Reading mutations in a nanobody designed against a GIY-YIG domain-containing protein

Target sequence: MNSGIAQPGKAEPQWYLYLLECQRGTYTGITNNLAKRYQAHCTGKGARYTRANPPIALLGAEPFEDRAAASRAEYQLKQQTPSQKRRWAKQWPIQLDAH

Starting nanobody, numbered sequentially along the chain like the target: QVQLQESGGGLVQPGGSLRLSCSASGSLSEFSIMGWYRQALGKQRELVANIGEDGNINYIDSVKGRFTISRDNAKNMVYLQMNSLKPEDTAVYFCNARDFDESSFGRLKVYWGQGTQVTVSS

The predicted pose of the binder on its target:
Amino acid sequence: MNSGIAQPGKAEPQWYLYLLECQRGTYTGITNNLAKRYQAHCTGKGARYTRANPPIALLGAEPFEDRAAASRAEYQLKQQTPSQKRRWAKQWPIQLDAH
Amino acid sequence: QVQLQESGGGLVQPGGSLRLSCSASGSLSEFSIMGWYRQALGKQRELVANIGEDGNINYIDSVKGRFTISRDNAKNMVYLQMNSLKPEDTAVYFCNARDFDESSFGRLKVYWGQGTQVTVSS
Repeated sequence: MNSGIAQPGKAEPQWYLYLLECQRGTYTGITNNLAKRYQAHCTGKGARYTRANPPIALLGAEPFEDRAAASRAEYQLKQQTPSQKRRWAKQWPIQLDAH
Repeated sequence: QVQLQESGGGLVQPGGSLRLSCSASGSLSEFSIMGWYRQALGKQRELVANIGEDGNINYIDSVKGRFTISRDNAKNMVYLQMNSLKPEDTAVYFCNARDFDESSFGRLKVYWGQGTQVTVSS
């Protein structure tokens, strides 16, 4: 945390590790702007995988203090089975308001 | 709270055209996604096209070159122009919106319209 003074141009953003449900399988990534990144994935600008295989849900997102911590967690999560990834996501749920 | 209302469905012959419209009551953020999904009899609902508030678009392969999605952010409208319609395009078409709650992380709002029938038959 800065000593009460924001860096010029912007505040330090929160980093997240997130899991998307796609039509075929899941996608694991990190971001400092979850809403923007989710929008990008849904509209074909997120990753090659999700352009061909758009997200159907955002299963969960875990916050991290910085990009390096998120990256380390991403590496570990990518080593896990689909079942293990989904179990991790349930510990970090996204509240879904369906209407 | 956002409510979605579709219009423009109907019965057309193969090769014909239809334009679907969807109005959204309420506010959507700059990160919102609007789109169209469809559900044919006996099948699961599938994405047709998404368009972000930022103007980025994705289509499924089976409609590319035939369908055009567009969005009027000032009027809170999304449109689907469907040309060169085929019998396999027959389905109920649903408007969809997805948006994060700006006030707090962890809240994704998903809205569905009631659907409009599109039937393509000779």

Nothing here is measured in a lab: every structure and outcome is a computed prediction.

Do E30->I and K109->S disrupt the nanobody's association with the target? In the starting design, our first template, E30 in CDR1 makes a backbone hydrogen bond to target Q39, and K109 in CDR3 grazes target D97.

Prediction: Yes, association is severely disrupted, and the template stays. No reliable binding pose emerges. Both mutations remove a charge, but the modest original contacts do not explain so large an effect.

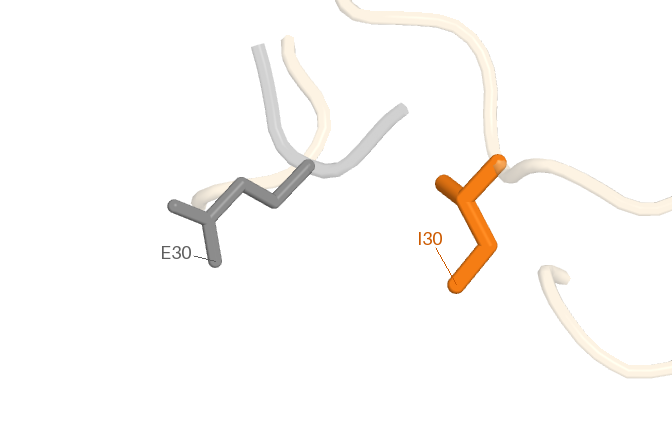
E30->I overlaid on the template's pose, with the old side chain gray, the new one orange, and no target residues (blue in other close-ups) near enough to draw. Each close-up shows one of several predicted models, with close polar atoms joined by dashes; the text counts only contacts that most of the models share.

Would swapping the template for the L108->D, Y111->I variant improve our hit? In CDR3, L108 packs against target Y38 and L96 and pairs its backbone with target Q95 and D97. Y111 rests on target H99.

Prediction: No, a large setback, with no dependable pose. Aspartate brings charge to a hydrophobic contact, which is probably costly, though losing the tyrosine ring may also matter.

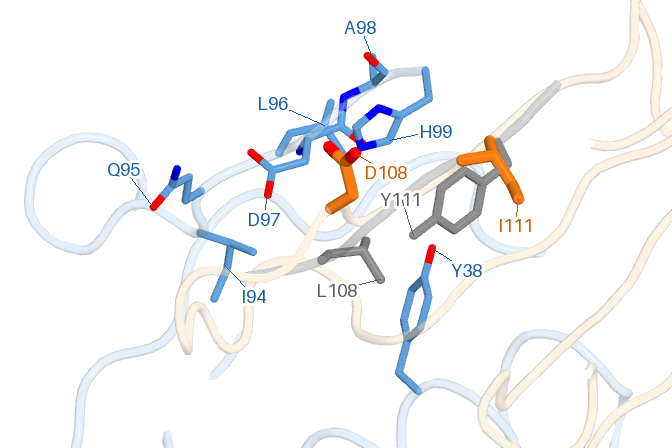
L108->D and Y111->I overlaid on the template's pose, near target Y38 and I94 through H99.

Does the F31->Y, I51->T variant enhance binding? F31 in CDR1 lies against A35 and K36 of a target helix, and its backbone hydrogen-bonds to target Q39. I51 in CDR2 brushes target T43.

Prediction: No, it reduces binding. Y31 keeps the old contacts and adds a hydrogen bond to target N33, while T51 still brushes T43. However, nanobody N58 loses its bond to the backbone of target R51. A small shift in CDR2 may outweigh the new bond.

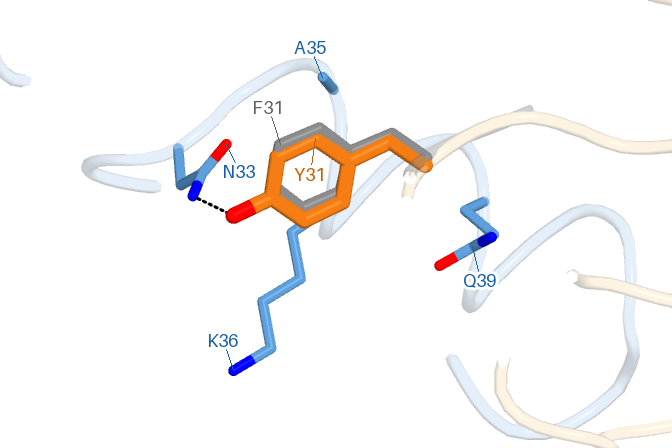
F31->Y beside target N33, A35, K36 and Q39.

Do E53->K and I57->T disrupt association? Both sit in CDR2 at the edge of the interface, E53 just reaching target Q39 and I57 just reaching target T43.

Prediction: No, association is promoted, and this variant becomes the template. The light contacts remain, and T57 also grazes target G44. Nanobody N50 now packs on target C42, while V110 loses its packing on target L96. CDR2 may settle more snugly, but the contacts do not show which mutation helps.

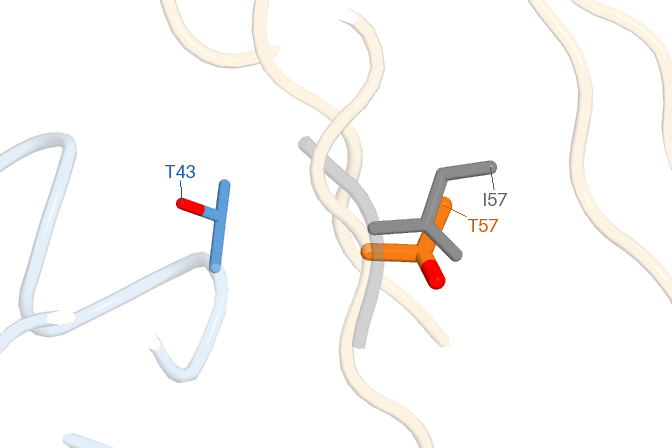
I57->T beside target T43.

Would the G52->P, R107->N variant improve on this template? G52 in CDR2 lightly touches target Q39 and T43. R107 in CDR3 packs on target Q95 and D97, hydrogen-bonding to the first and forming a salt bridge with the second.

Prediction: No, a major setback, leaving no credible pose. Asparagine cannot form the salt bridge, and proline restricts a backbone that glycine left flexible. Either could be responsible.

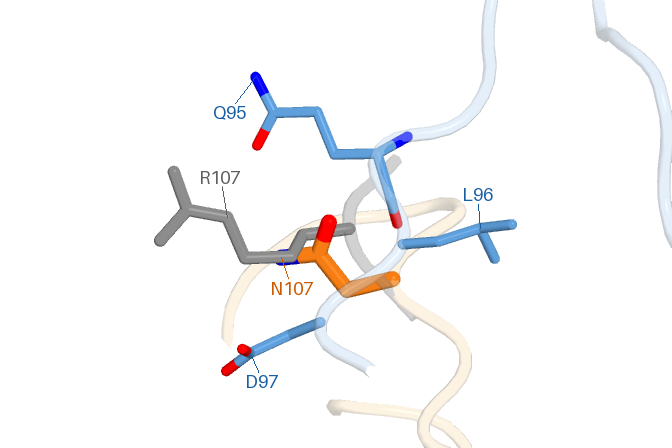
R107->N beside target Q95, L96 and D97.

Does the N58->A, D99->P variant enhance binding? N58 in CDR2 packs on target T43 and G44 and hydrogen-bonds to the backbone of target R51. D99 in CDR3 has no stable target contact.

Prediction: No, it greatly reduces binding, and the pose becomes uncertain. Alanine lacks the amide for that hydrogen bond, and proline may distort CDR3 between two contacting residues, R98 and F100.

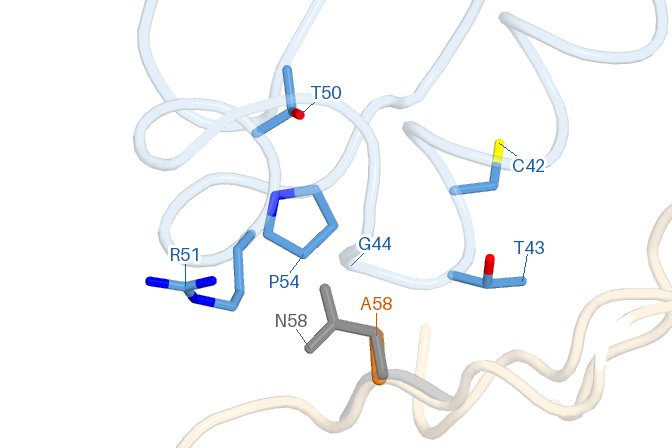
N58->A overlaid on the template's pose, near target C42, T43, G44 and R51.

Do F31->R and D54->S disrupt association? The ring of F31 covers target A35 and K36, while D54 in CDR2 makes only glancing contact with target Q39.

Prediction: Yes, association is badly disrupted, with no trustworthy pose. Arginine puts a positive charge where the ring met a lysine, a plausible mismatch, though D54->S may contribute.

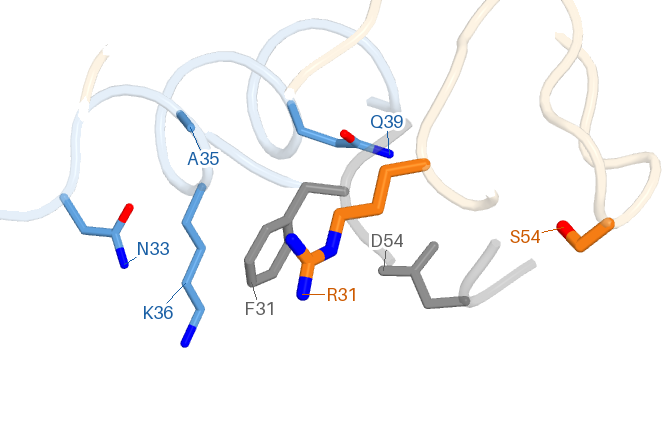
F31->R and D54->S near target N33, A35, K36 and Q39.

Would trading the template for the F31->Q, N50->W variant improve our hit? F31 leans on target A35 and K36. N50 in CDR2 packs on target C42 and hydrogen-bonds to its backbone.

Prediction: No, a severe setback, and no convincing pose is found. Glutamine gives up the aromatic surface, and tryptophan is probably too bulky for the place of a small amide.

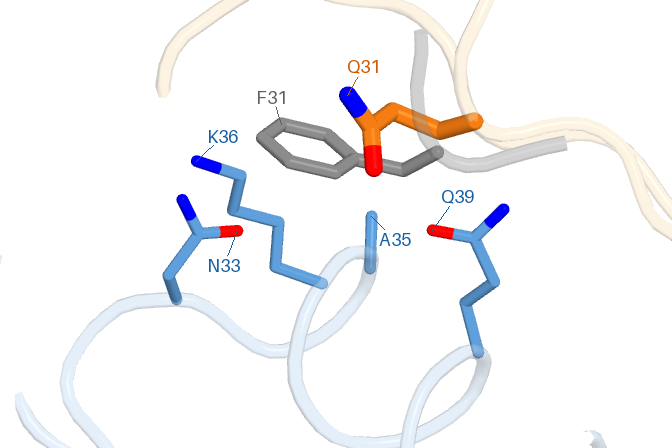
F31->Q beside target N33, A35, K36 and Q39.

Does the G52->Q, N56->S variant enhance binding? In CDR2, G52 sits just within reach of target Q39 and T43, and N56 packs on K45 in a target loop.

Prediction: No, it sharply reduces binding, leaving the pose unresolved. Both variants that replace G52 fare poorly, suggesting little room for a side chain there, although each carries another mutation.

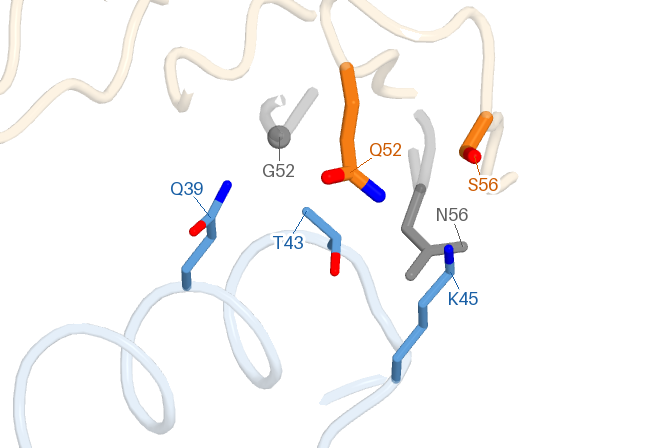
G52->Q and N56->S near target Q39, T43 and K45.

Do S32->K and R107->A disrupt association? S32 in CDR1 makes a backbone hydrogen bond to target Q39. R107 lies along target Q95 and pairs its charge with target D97.

Prediction: Yes, association is strongly disrupted, with no reliable pose. Alanine removes the salt bridge and most of the packing surface, while a long lysine may crowd CDR1 against the helix.

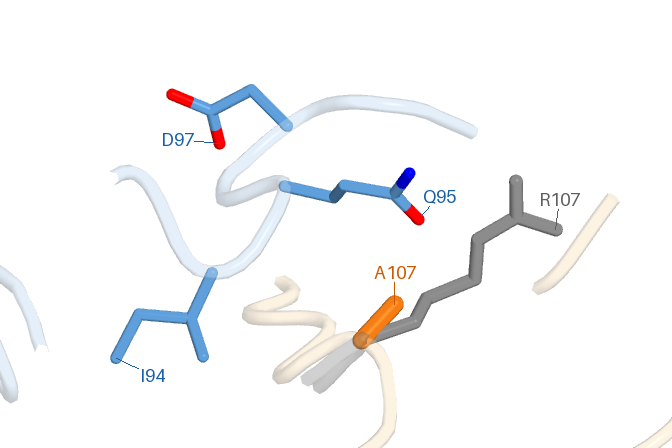
R107->A beside target I94, Q95 and D97.

Would the G106->Y, V110->N variant be an improvement? Both CDR3 residues pair backbone to backbone with the target's C-terminal stretch, G106 with Q95 and V110 with D97 and H99.

Prediction: No, a large setback, although a pose survives. N110 keeps its backbone bonds, but Y106 loses the bond to Q95 and only skims target I94 and Q95. Nanobody N50 also stops packing on target C42. The ring may pull CDR3 off the strand, and polar asparagine seems a poor neighbor for target L96.

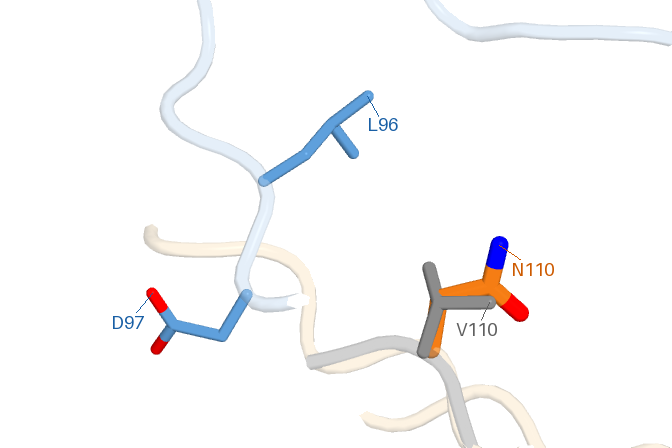
V110->N beside target L96 and D97.

Does the L108->G, Y111->N variant enhance binding? L108 sets its side chain against the target around L96 and bonds through its backbone to Q95 and D97. Y111 packs on target H99.

Prediction: No, binding drops steeply, and no dependable pose remains. Glycine offers no side chain and favors strand structure less than leucine. As in the earlier variant at these positions, the loss of Y111 could share the blame.

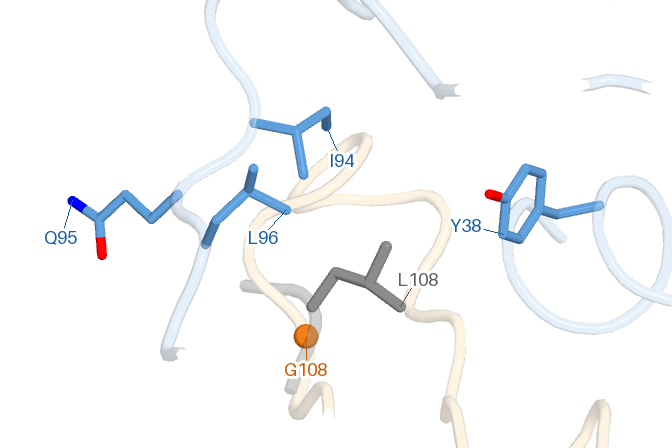
L108->G overlaid on the template's pose, near target Y38, I94, Q95 and L96.

Do R98->G and V110->I disrupt association? R98, at the base of CDR3, hydrogen-bonds to target Y38. V110 makes backbone bonds to target D97 and H99.

Prediction: Yes, association is heavily disrupted, with no credible pose. Isoleucine is a mild change from valine, so suspicion falls on glycine, which removes the bond to Y38 and may loosen the loop.

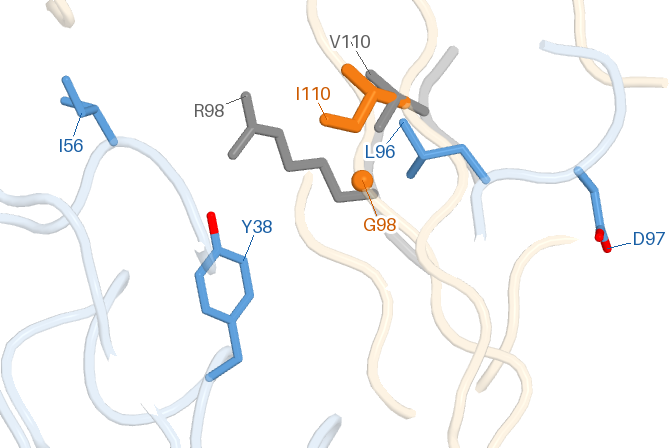
R98->G and V110->I near target Y38, L96 and D97.

Would swapping in the F100->W, R107->K variant improve our hit? F100 in CDR3 nestles among target L34, A35, Y38 and L58. R107 contacts target Q95 and D97.

Prediction: No, a major setback, and the pose is uncertain. Both mutations look conservative, but tryptophan may overfill the hydrophobic site, and lysine keeps the charge without arginine's reach or flat hydrogen-bonding group.

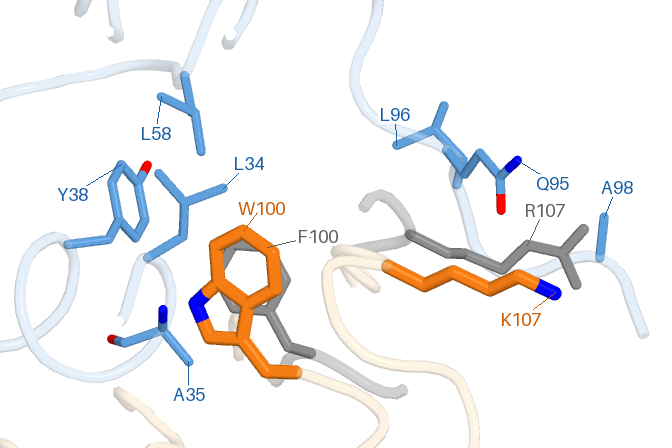
F100->W and R107->K near target L34, A35, Y38, L58 and Q95.

Does the I51->L, N58->E variant enhance binding? I51 scarcely meets target T43, while N58 packs on target T43 and G44 and bonds to the backbone of target R51.

Prediction: No, it greatly reduces binding, with no convincing pose. Glutamate is longer and charged, and cannot donate a hydrogen bond as asparagine can. Leucine might also alter how CDR2 is supported.

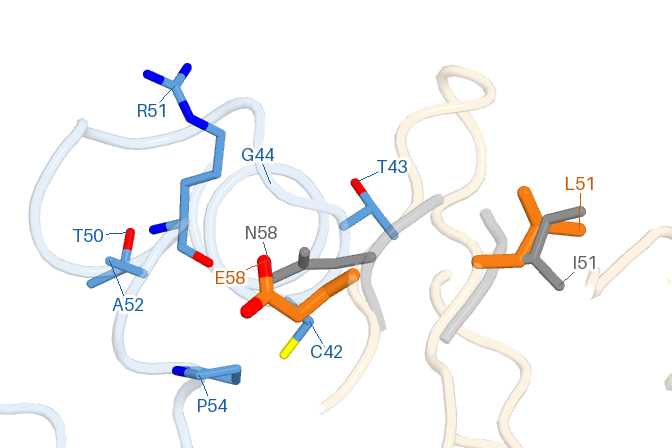
I51->L and N58->E overlaid on the template's pose, near target T43, G44 and R51.

Do G106->L and V110->I disrupt association? In the template, both positions hold the target only through backbone bonds, G106 to Q95 and V110 to D97 and H99.

Prediction: No, association is promoted, and this variant is the new template. The backbone bonds persist, L106 packs on target Y16, and I110 packs on target L96. Nanobody F105 also gains contact with target G4 and A35. The aliphatic side chains probably add hydrophobic contact without disturbing the strand pairing, though their shares cannot be separated. This also points to R98->G as the problem in the earlier V110->I variant.

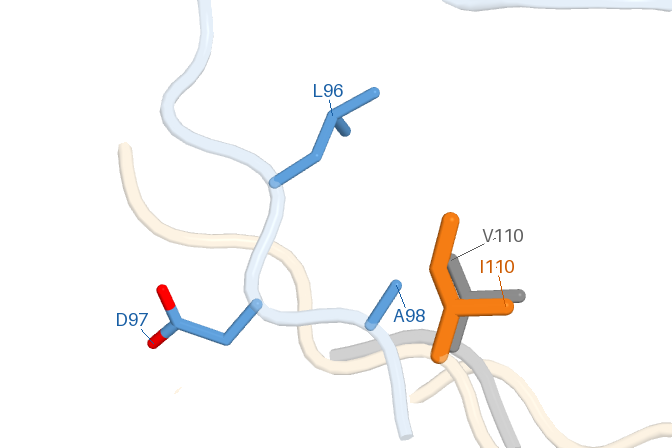
V110->I beside target L96, D97 and A98.

Would the N56->S, K109->Y variant improve on this template? N56 packs on target K45, and K109 only brushes target D97.

Prediction: No, it is a lateral change, and the template stays. S56 keeps the packing and adds a hydrogen bond to K45, while Y109 packs on D97. Nanobody L106 gains contact with target I94, and framework W112 a backbone bond to target H99, but F105 loses target G4 and A35. Gains and losses may cancel. Serine's apparent tolerance here makes G52->Q the likelier problem in the earlier N56->S variant.

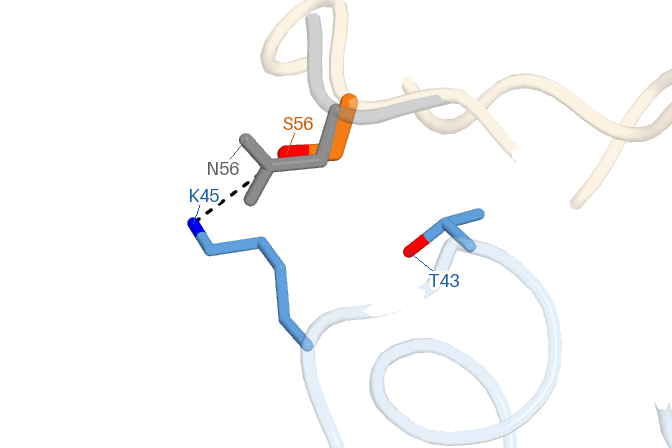
N56->S beside target T43 and K45.

Does the I33->L, D54->E variant enhance binding? I33 in CDR1 fits against Y38, Q39 and C42 on the target helix. D54 grazes target Q39.

Prediction: No, binding falls sharply, with no trustworthy pose. Leucine branches farther from the backbone than isoleucine and may fit the helix poorly. Both variants that replace D54 also fare badly, so it may matter more than its faint contact suggests.

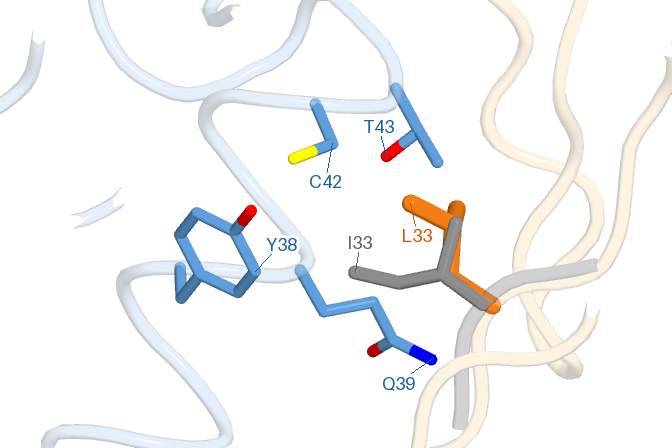
I33->L overlaid on the template's pose, near target Y38, Q39, C42 and T43.

Do S104->W and L106->F disrupt association? In CDR3, S104 has no lasting target contact, while L106 packs on target Y16 and makes a backbone bond to target Q95.

Prediction: Yes, association is severely disrupted, though a pose remains. W104 finds no steady partner. F106 moves onto target L34 and A35, giving up Y16 and the Q95 bond, and nanobody F105 loses target G4 and A35. As with tyrosine, a ring at 106 may rearrange the loop, though the tryptophan could contribute.

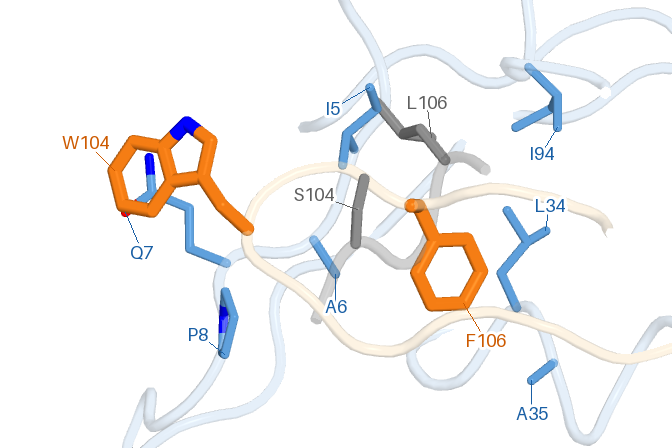
S104->W and L106->F near target I5, L34, A35 and I94.

The best design overall carries E53->K, I57->T, G106->L and V110->I. It is predicted to be far better than the start, with a confidently modelled interface.

Final nanobody: QVQLQESGGGLVQPGGSLRLSCSASGSLSEFSIMGWYRQALGKQRELVANIGKDGNTNYIDSVKGRFTISRDNAKNMVYLQMNSLKPEDTAVYFCNARDFDESSFLRLKIYWGQGTQVTVSS

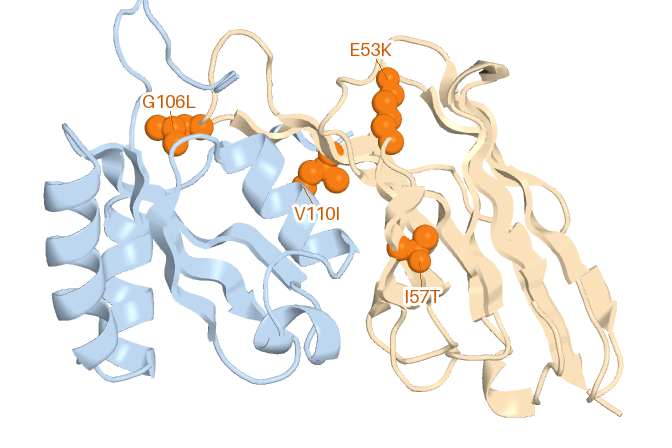
The final complex, with the target pale blue, the nanobody pale orange and the mutated side chains as orange spheres.

What does this target want from a binder? Since mutations come in pairs, lessons about single positions are inferences. The predictions favor a CDR3 that pairs its backbone with target Q95, D97 and H99. Along it, they favor aliphatic side chains at nanobody 106, 108 and 110 to meet target Y16 and L96, arginine at 107 for the salt bridge to target D97, and tyrosine at 111 against target H99.

On the target helix from L34 to C42, the predictions favor closely fitting hydrophobic groups from nanobody F31, I33 and F100, supported by F105, with R98 bonding to target Y38 and the CDR1 backbone to target Q39. In CDR2, they favor small amides at 50 and 58 to bond with the target backbone, glycine at 52, and the K53 and T57 pair. Nanobody 56 and 109 appear to allow some freedom.

The predictions argue against aromatic rings at nanobody 106, charged or polar replacements at 31 and 108, extra bulk at 50, 52 and 100, and giving up either arginine at 98 or 107. Even a similar side chain or an added hydrogen bond can accompany weaker predicted binding, so judge each mutation by what happens across the whole interface.